# Side-chain changes in a minibinder for an unannotated Actinomycetales protein

Target sequence: MAKAYEISVWKPHVGKRADFMKNWDEIAKIFKEIGVSDIKILEGVAGKDVGHIVIIQTFKNLTDNGKINDAIGENAKVKAWMKKHAKDDFATMISHDLYADA

Starting binder sequence: SELERLRDRTEDGMDELIDLGAFLLASFFRAQNLYGLARRAAEAGNDAEARRTYEQALEILAAIRRRHERRRR

A model of the two together, with the target as the first chain:
Amino acid sequence: MAKAYEISVWKPHVGKRADFMKNWDEIAKIFKEIGVSDIKILEGVAGKDVGHIVIIQTFKNLTDNGKINDAIGENAKVKAWMKKHAKDDFATMISHDLYADA
Amino acid sequence: SELERLRDRTEDGMDELIDLGAFLLASFFRAQNLYGLARRAAEAGNDAEARRTYEQALEILAAIRRRHERRRR
Repeated sequence: MAKAYEISVWKPHVGKRADFMKNWDEIAKIFKEIGVSDIKILEGVAGKDVGHIVIIQTFKNLTDNGKINDAIGENAKVKAWMKKHAKDDFATMISHDLYADA
Repeated sequence: SELERLRDRTEDGMDELIDLGAFLLASFFRAQNLYGLARRAAEAGNDAEARRTYEQALEILAAIRRRHERRRR
């Protein structure tokens, strides 16, 4: 089955990169516990995304992406994290896209 | 003030959707980004932009809630 990839690109606000990265380190652990196959957090070093943070979440396939996202929304740790960070203003999400292996 | 009321409504809407636990996080993050933009516009004294941007965030939150209600009903 073709793997699926949820890819988001973020622009950290001035002076807020470390805070943004800390928030995502926290939630990435919880996402993996729920069943996200892999999470990579990348920094753009050249090209259009220089200085941006790229987050790649890998899923077994598109069906699994849907199931895990539903589970994420119901998860108590995710809800607590979201409430703790709902008012944070550390970065702007430039894009969010869903891909599958061709 | 009107901007304070819009801010409070947007915050309440985000909190409500977290409690409901239904939506794609991408759509929630878009609303959260607009909330942050509206706050910064208000802090800069750009009230018209702040109002418009809060209203956009509220529209996204309402759409998420409607989709959630249809899927669970």

The target was an unannotated protein, or possibly one domain of it, from an Actinomycetales bacterium. The site combined nonpolar residues (W10, W24, F31, I72, M82 and M93) with charged ones (K79, K83, K87 and D89). The 73-residue helical binder met it mainly through its first two helices. All structures and effects on binding reported here were computed, not measured.

## 1. L25E and R40L

Our calculations indicated that L25E with R40L, both in binder helix 2, strongly disfavored complex formation. L25 had rested against target F31, I72 and M82, and R40 had formed a salt bridge with target D89. The variant could not be placed reliably. Burying a carboxylate and removing an ion pair could each have been costly.

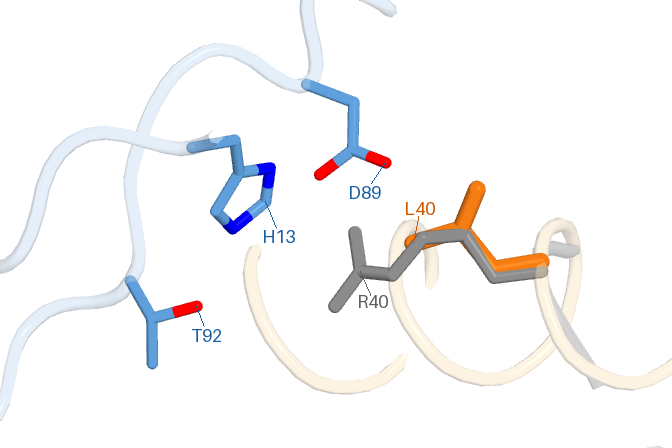
R40L overlaid on the earlier pose near target H13, D89 and T92, with the old side chain gray, the new one orange and target residues blue. These views use one predicted model apiece and draw its polar contacts as dashes; some don't hold up in repeat predictions, and the text doesn't count them.

## 2. G21N and Q32L

G21N in the binder loop and Q32L in helix 2 brought a large predicted loss, with no dependable binding geometry. G21 had grazed target G73 and K79, while Q32 had hydrogen-bonded to the backbone of target H85 and A86. Leucine cannot make those side-chain bonds, and asparagine may have crowded the loop.

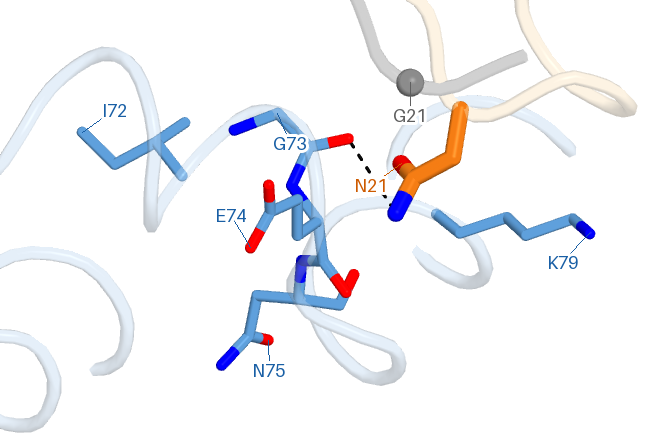
G21N beside target G73, E74 and K79.

## 3. N33A

The N33A variant was predicted to bind far less tightly than the running best. N33, in binder helix 2, had lain against target strand residues T92 and M93, and without it the pose became uncertain. This single change suggested that a methyl group was too small, or too nonpolar, for that stretch of strand.

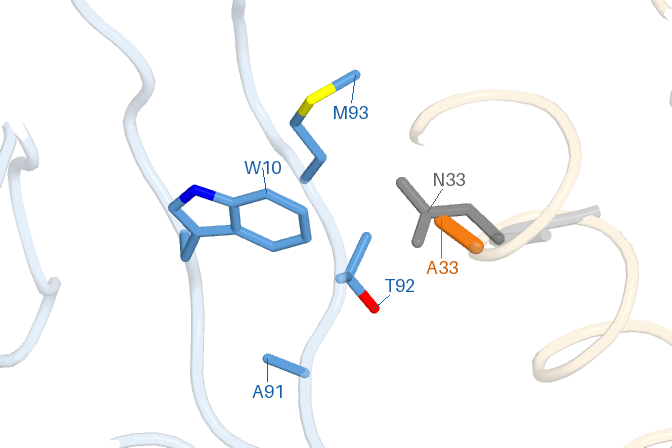
N33A with target W10, A91, T92 and M93.

## 4. I18L and G21N

With I18L in helix 1 and G21N in the loop, the binder appeared in the model to fall far short of the running best. I18 had fitted against target K79, M82 and K83, but no credible pose remained. Leucine preserves hydrophobicity while altering shape. G21N, shared with design 2, was also a suspect.

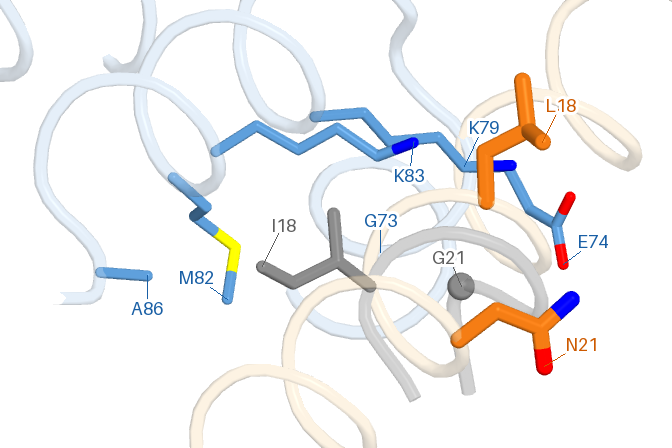
I18L and G21N overlaid on the earlier pose near target G73, K79, M82 and K83.

## 5. D8S and L25M

Our calculations indicated that D8S in helix 1 with L25M in helix 2 favored complex formation. Neither residue at position 8 made a lasting target contact. M25 kept target I72 and M82 but lost F31, and binder N33 gained a hydrogen bond to the backbone of target M93. Flexible methionine may have let the helix settle closer to the strand. Both changes entered the running best.

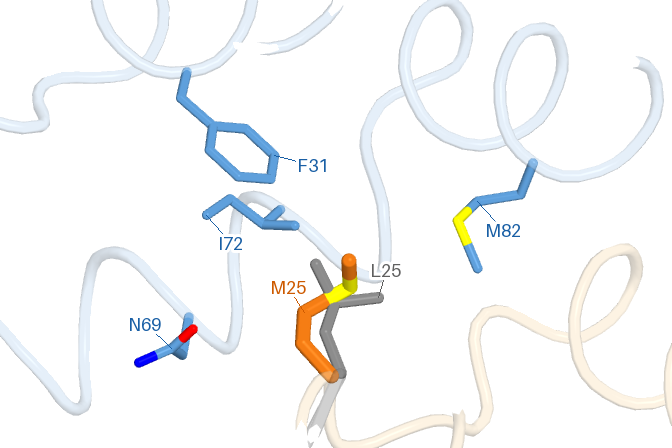
L25M among target F31, N69, I72 and M82.

## 6. E11Q and M14I

The computed consequence of E11Q and M14I, both in helix 1, was a large loss. Binder E11 had formed a salt bridge with target K87, and M14 had only brushed target A86. Glutamine removes the charge and isoleucine is less suited to a helix, but with the pose unresolved neither could be singled out.

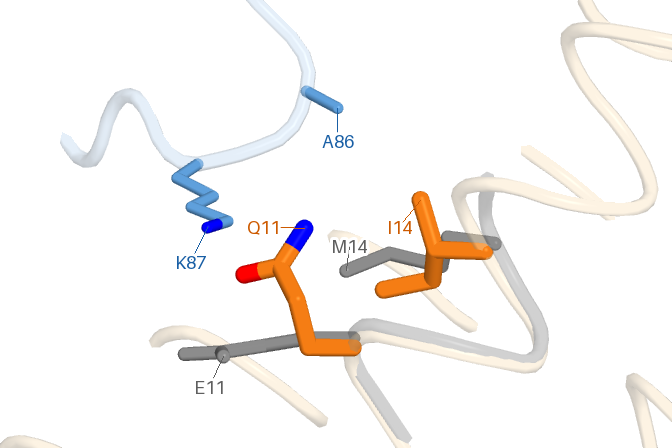
E11Q and M14I overlaid on the earlier pose beside target A86 and K87.

## 7. N33S and R40Y

The variant carrying N33S and R40Y in helix 2 was expected to bind less tightly than the running best. S33 retained contact with target T92 and the hydrogen bond to the M93 backbone, but lost packing against M93. Y40 gave up the salt bridge to target D89 and only grazed H13. Target K87 switched its salt bridge from binder E11 to D15. Serine's hydroxyl may have preserved part of what alanine could not.

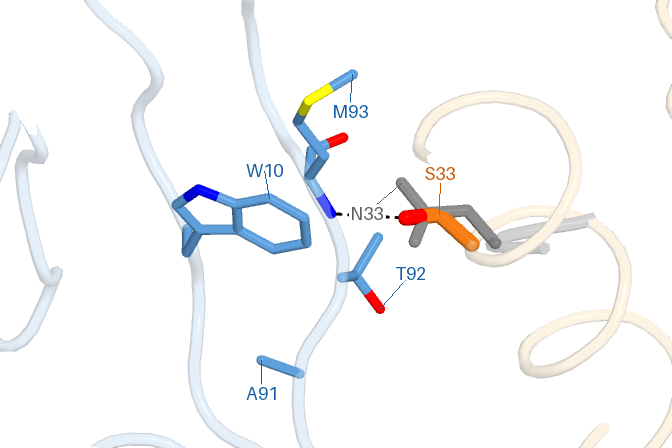
N33S with target W10, A91, T92 and M93.

## 8. I18N and R40H

With I18N in helix 1 and R40H in helix 2, the modelled binder greatly underperformed the running best and had no reliable placement. Asparagine is a poor match for target M82 and the aliphatic stems of K79 and K83. Histidine, short and mostly neutral, was unlikely to replace arginine opposite target D89.

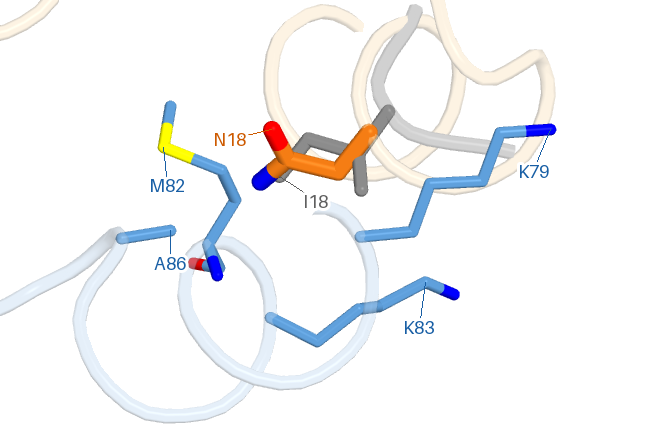
I18N overlaid on the earlier pose near target K79, M82, K83 and A86.

## 9. I18Q and G21T

Our calculations indicated that I18Q in helix 1 with G21T in the loop strongly disfavored complex formation. The binder's position again became doubtful. Glutamine made the residue facing target M82 polar, while threonine added a branched side chain where glycine had closely approached target G73 and K79. Their effects could not be separated.

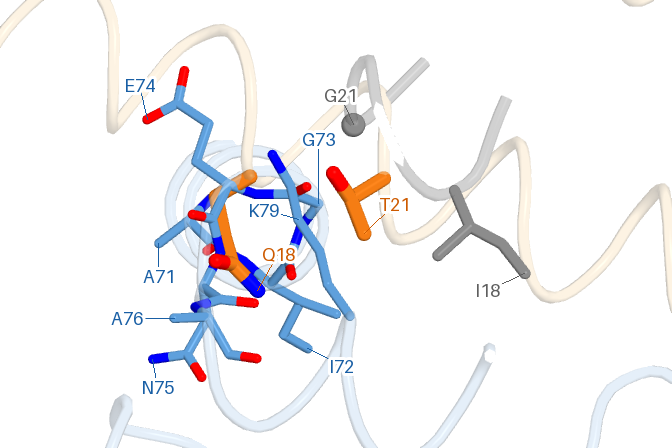
I18Q and G21T near target I72, G73, E74 and K79.

## 10. R30W and Q32Y

R30W and Q32Y, both in helix 2, produced a predicted loss. W30 lay against target M93 and S95, where arginine had only skimmed M93. Y32 contacted target W10, A86 and D88, trading glutamine's backbone hydrogen bonds at H85 and A86 for one at D88. Target K87 again exchanged binder E11 for D15. The added aromatic surface may not have repaid the lost bonds.

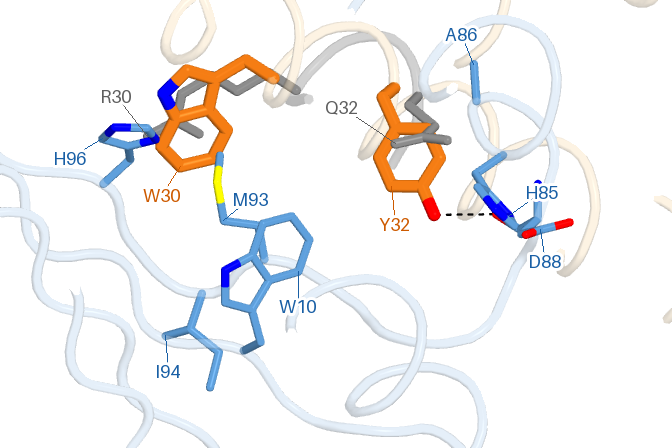
Q32Y and R30W with target W10, H85, A86, D88 and M93.

## 11. R40K

The R40K variant, altered in helix 2, was predicted to bind about as tightly as the running best and was not retained. Lysine kept the salt bridge to target D89, suggesting that a long cationic side chain sufficed here. Binder L24 gained contact with target N69 and I72 as binder M25 left I72 and M82, and target K87 paired with binder D15 instead of E11.

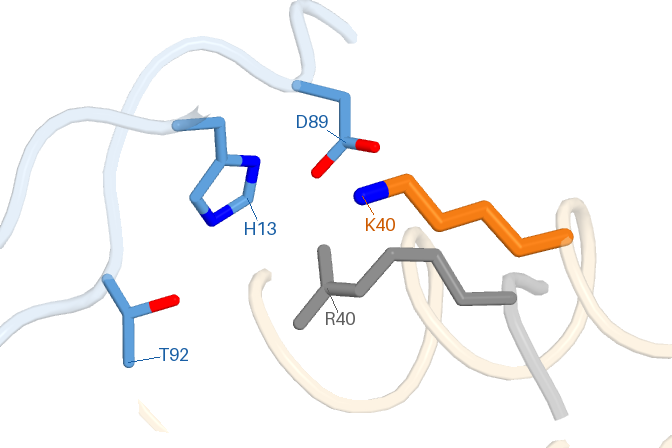
R40K near target H13, D89 and T92.

## 12. R39K

With R39K in helix 2, the binder appeared in the model to outbind the running best by a wide margin. Arginine had scarcely reached target K87, whereas lysine hydrogen-bonded to its backbone. Binder M14 also met K87, D15 replaced E11 as its salt-bridge partner, and L24 reached target N69, while binder M25 lost I72 and M82. Much of this rearrangement had accompanied the neutral R40K, so the new backbone bond was a plausible source of the gain. R39K was carried forward.

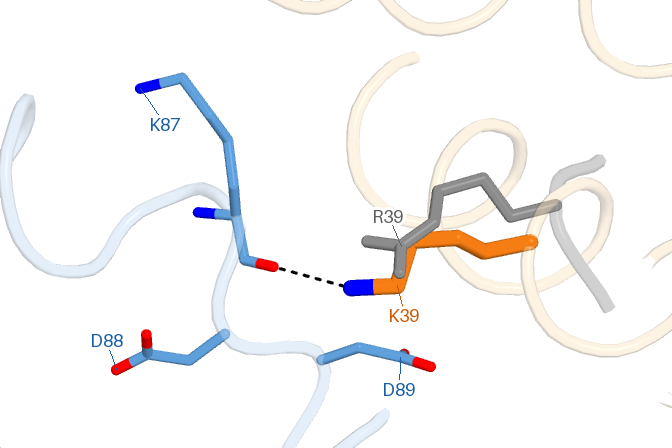
R39K beside target K87, D88 and D89.

## 13. D15K and L24P

Our calculations indicated that D15K in helix 1 with L24P in the loop favored complex formation. D15 had contacted target K83 and paired with K87, and L24 had touched target N69 and I72. Neither replacement held a steady contact, and the pose shifted. Binder M25 met target F31 and M82, and A26 met H96, while binder M14 left K87 and F23 left G73 and V78. Proline may have stiffened the entry to helix 2 and reseated it. Both changes joined the running best.

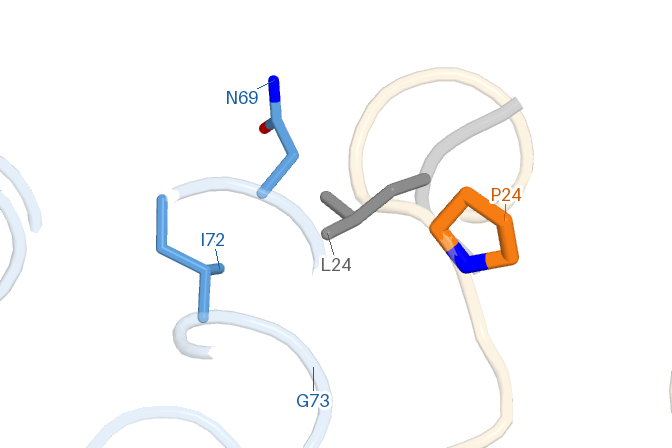
L24P near target N69, I72 and G73.

## 14. G36N

G36N, in helix 2, caused a large computed loss. Glycine had only grazed target D89, whereas asparagine pressed against it and hydrogen-bonded to the D88 backbone. Binder Q32 gained a bond to the target A86 backbone and R40 one to H13, while binder F29 lost target W81. These mostly added contacts did not explain the result.

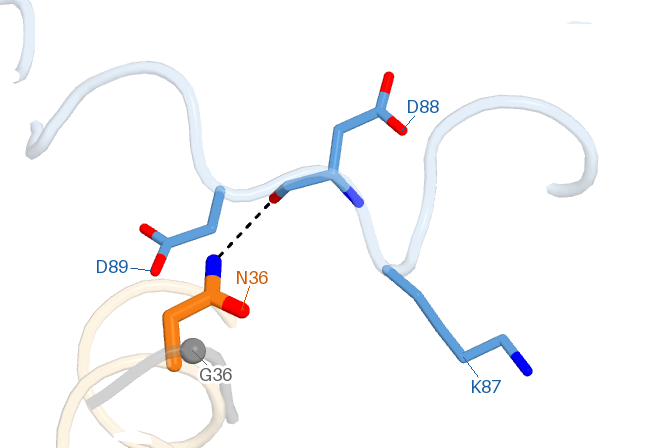
G36N beside target K87, D88 and D89.

## 15. T10V and F29G

The variant with T10V in helix 1 and F29G in helix 2 was expected to bind about as tightly as the running best and was not adopted. Position 10 stayed clear of the target. F29 had nestled among target W10, W24, W81 and M93, whereas glycine merely brushed W10 and M93. New contacts from binder M14 and Q32 to target A86, and from N33 to M93, may have compensated, although tolerance of so large a truncation was surprising.

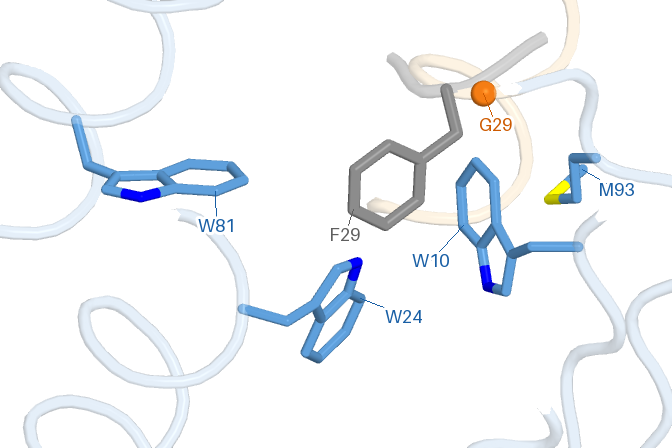
F29G among target W10, W24, W81 and M93.

## 16. F28Y and R40M

With F28Y and R40M in helix 2, the modelled binder fell far behind the running best and lacked a trustworthy pose. F28 had covered target M82 and A86, a nonpolar surface that might not accommodate a hydroxyl. Methionine kept much of arginine's length but none of its charge for target D89.

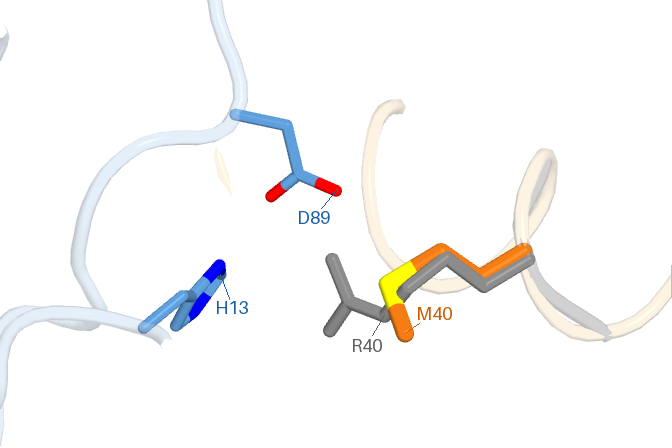
R40M overlaid on the earlier pose near target H13 and D89.

## 17. D19M and G21W

Our calculations indicated that D19M in helix 1 with G21W in the loop strongly disfavored complex formation, leaving the pose undetermined. D19 had made a salt bridge with target K83 and a backbone hydrogen bond to K79. Methionine removed the charge, and tryptophan probably had little room beside target G73, E74 and K79.

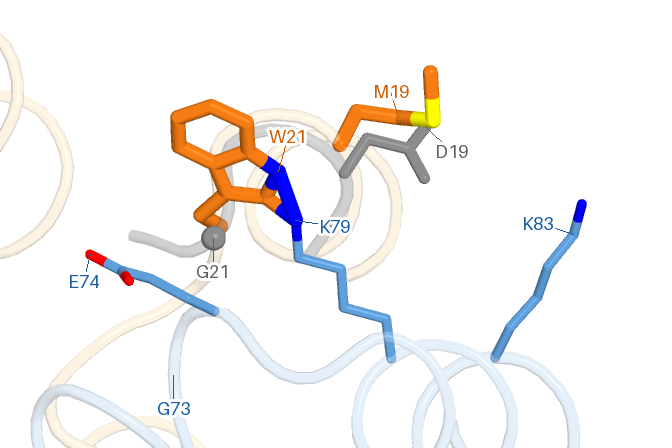
G21W and D19M with target G73, E74, K79 and K83.

## 18. Y35T and G36N

Y35T with G36N, adjacent in helix 2, made essentially no predicted difference, and the running best stood. T35 lost tyrosine's contact with target K87. N36 hydrogen-bonded to target D89 and the D88 backbone, binder E11 regained its salt bridge with K87, and Q32 engaged target A86. Because G36N alone had been strongly unfavorable, Y35T evidently offset it, perhaps by giving the target loop room to adjust.

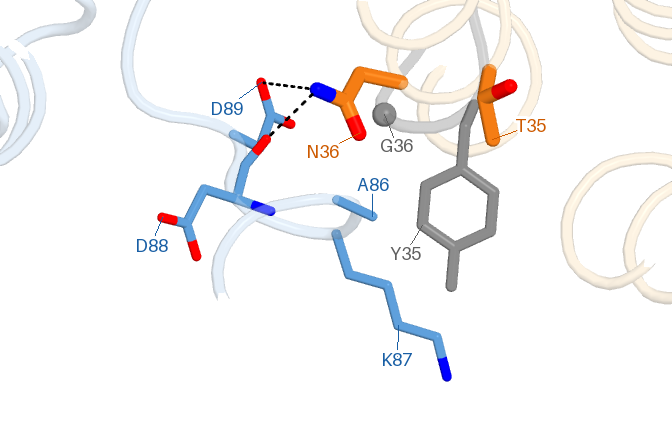
G36N and Y35T beside target A86, K87, D88 and D89.

## 19. Y35A and R40K

The variant with Y35A and R40K in helix 2 was predicted to bind far less tightly than the running best. A35 lost target K87, and K40 only grazed target T92 instead of pairing with D89, although binder N33 gained contact with target M93. R40K had been neutral in an earlier background, so losing both holds on this target loop may have been the cost.

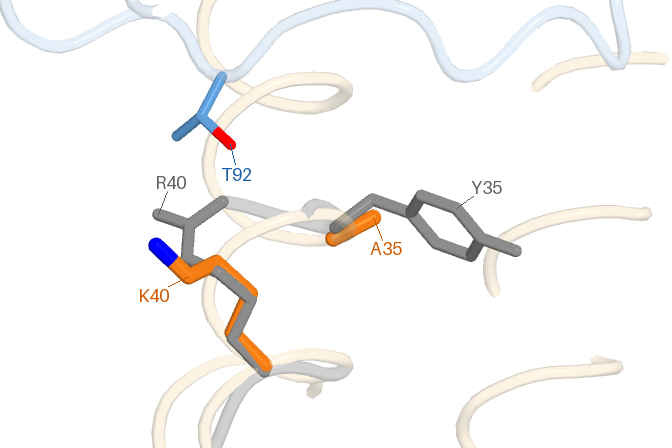
R40K and Y35A near target T92, with the old binder overlaid on the new pose.

## What the predictions favor for this target

Design 13 was the overall best, carrying D8S, D15K, L24P, L25M and R39K. Its modelled interface was well defined, and its predicted binding was far better than that of the starting binder.

Final binder sequence: SELERLRSRTEDGMKELIDLGAFPMASFFRAQNLYGLAKRAAEAGNDAEARRTYEQALEILAAIRRRHERRRR

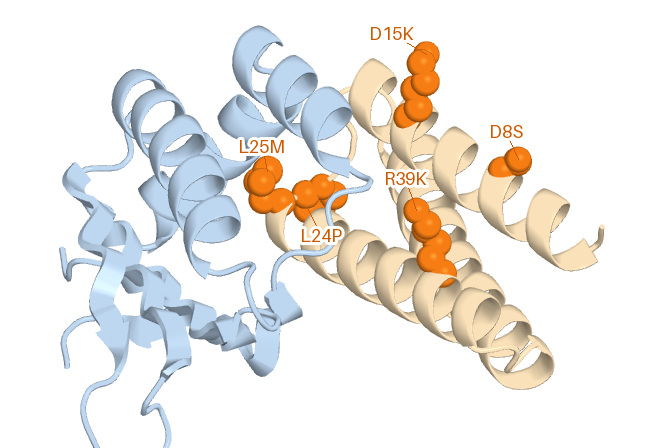
The final complex, with the target pale blue, the binder pale orange and side chains differing from the start as orange spheres.

The predictions favored nonpolar side chains around target M82, supplied by binder I18, M25 and F28. Binder F29 occupied the neighboring aromatic patch but could be removed alongside T10V. Amides at binder positions 32 and 33 suited the exposed target backbone at H85 and at A91 and M93. Lysine at binder position 39 gave the clearest single gain, although its bond to target K87 was not among the final model's main contacts. The favored charge pairs were binder D19 with target K83 and binder R40 with target D89, whereas salt bridges to target K87 proved dispensable.

The predictions argued against alanine at binder position 33, and against asparagine at 36 while Y35 remained. Every variant that replaced binder I18 or G21, removed the charge at 19 or 40, or put an acid at 25 also fared worse. Those changes always came in pairs, so their individual costs remained uncertain.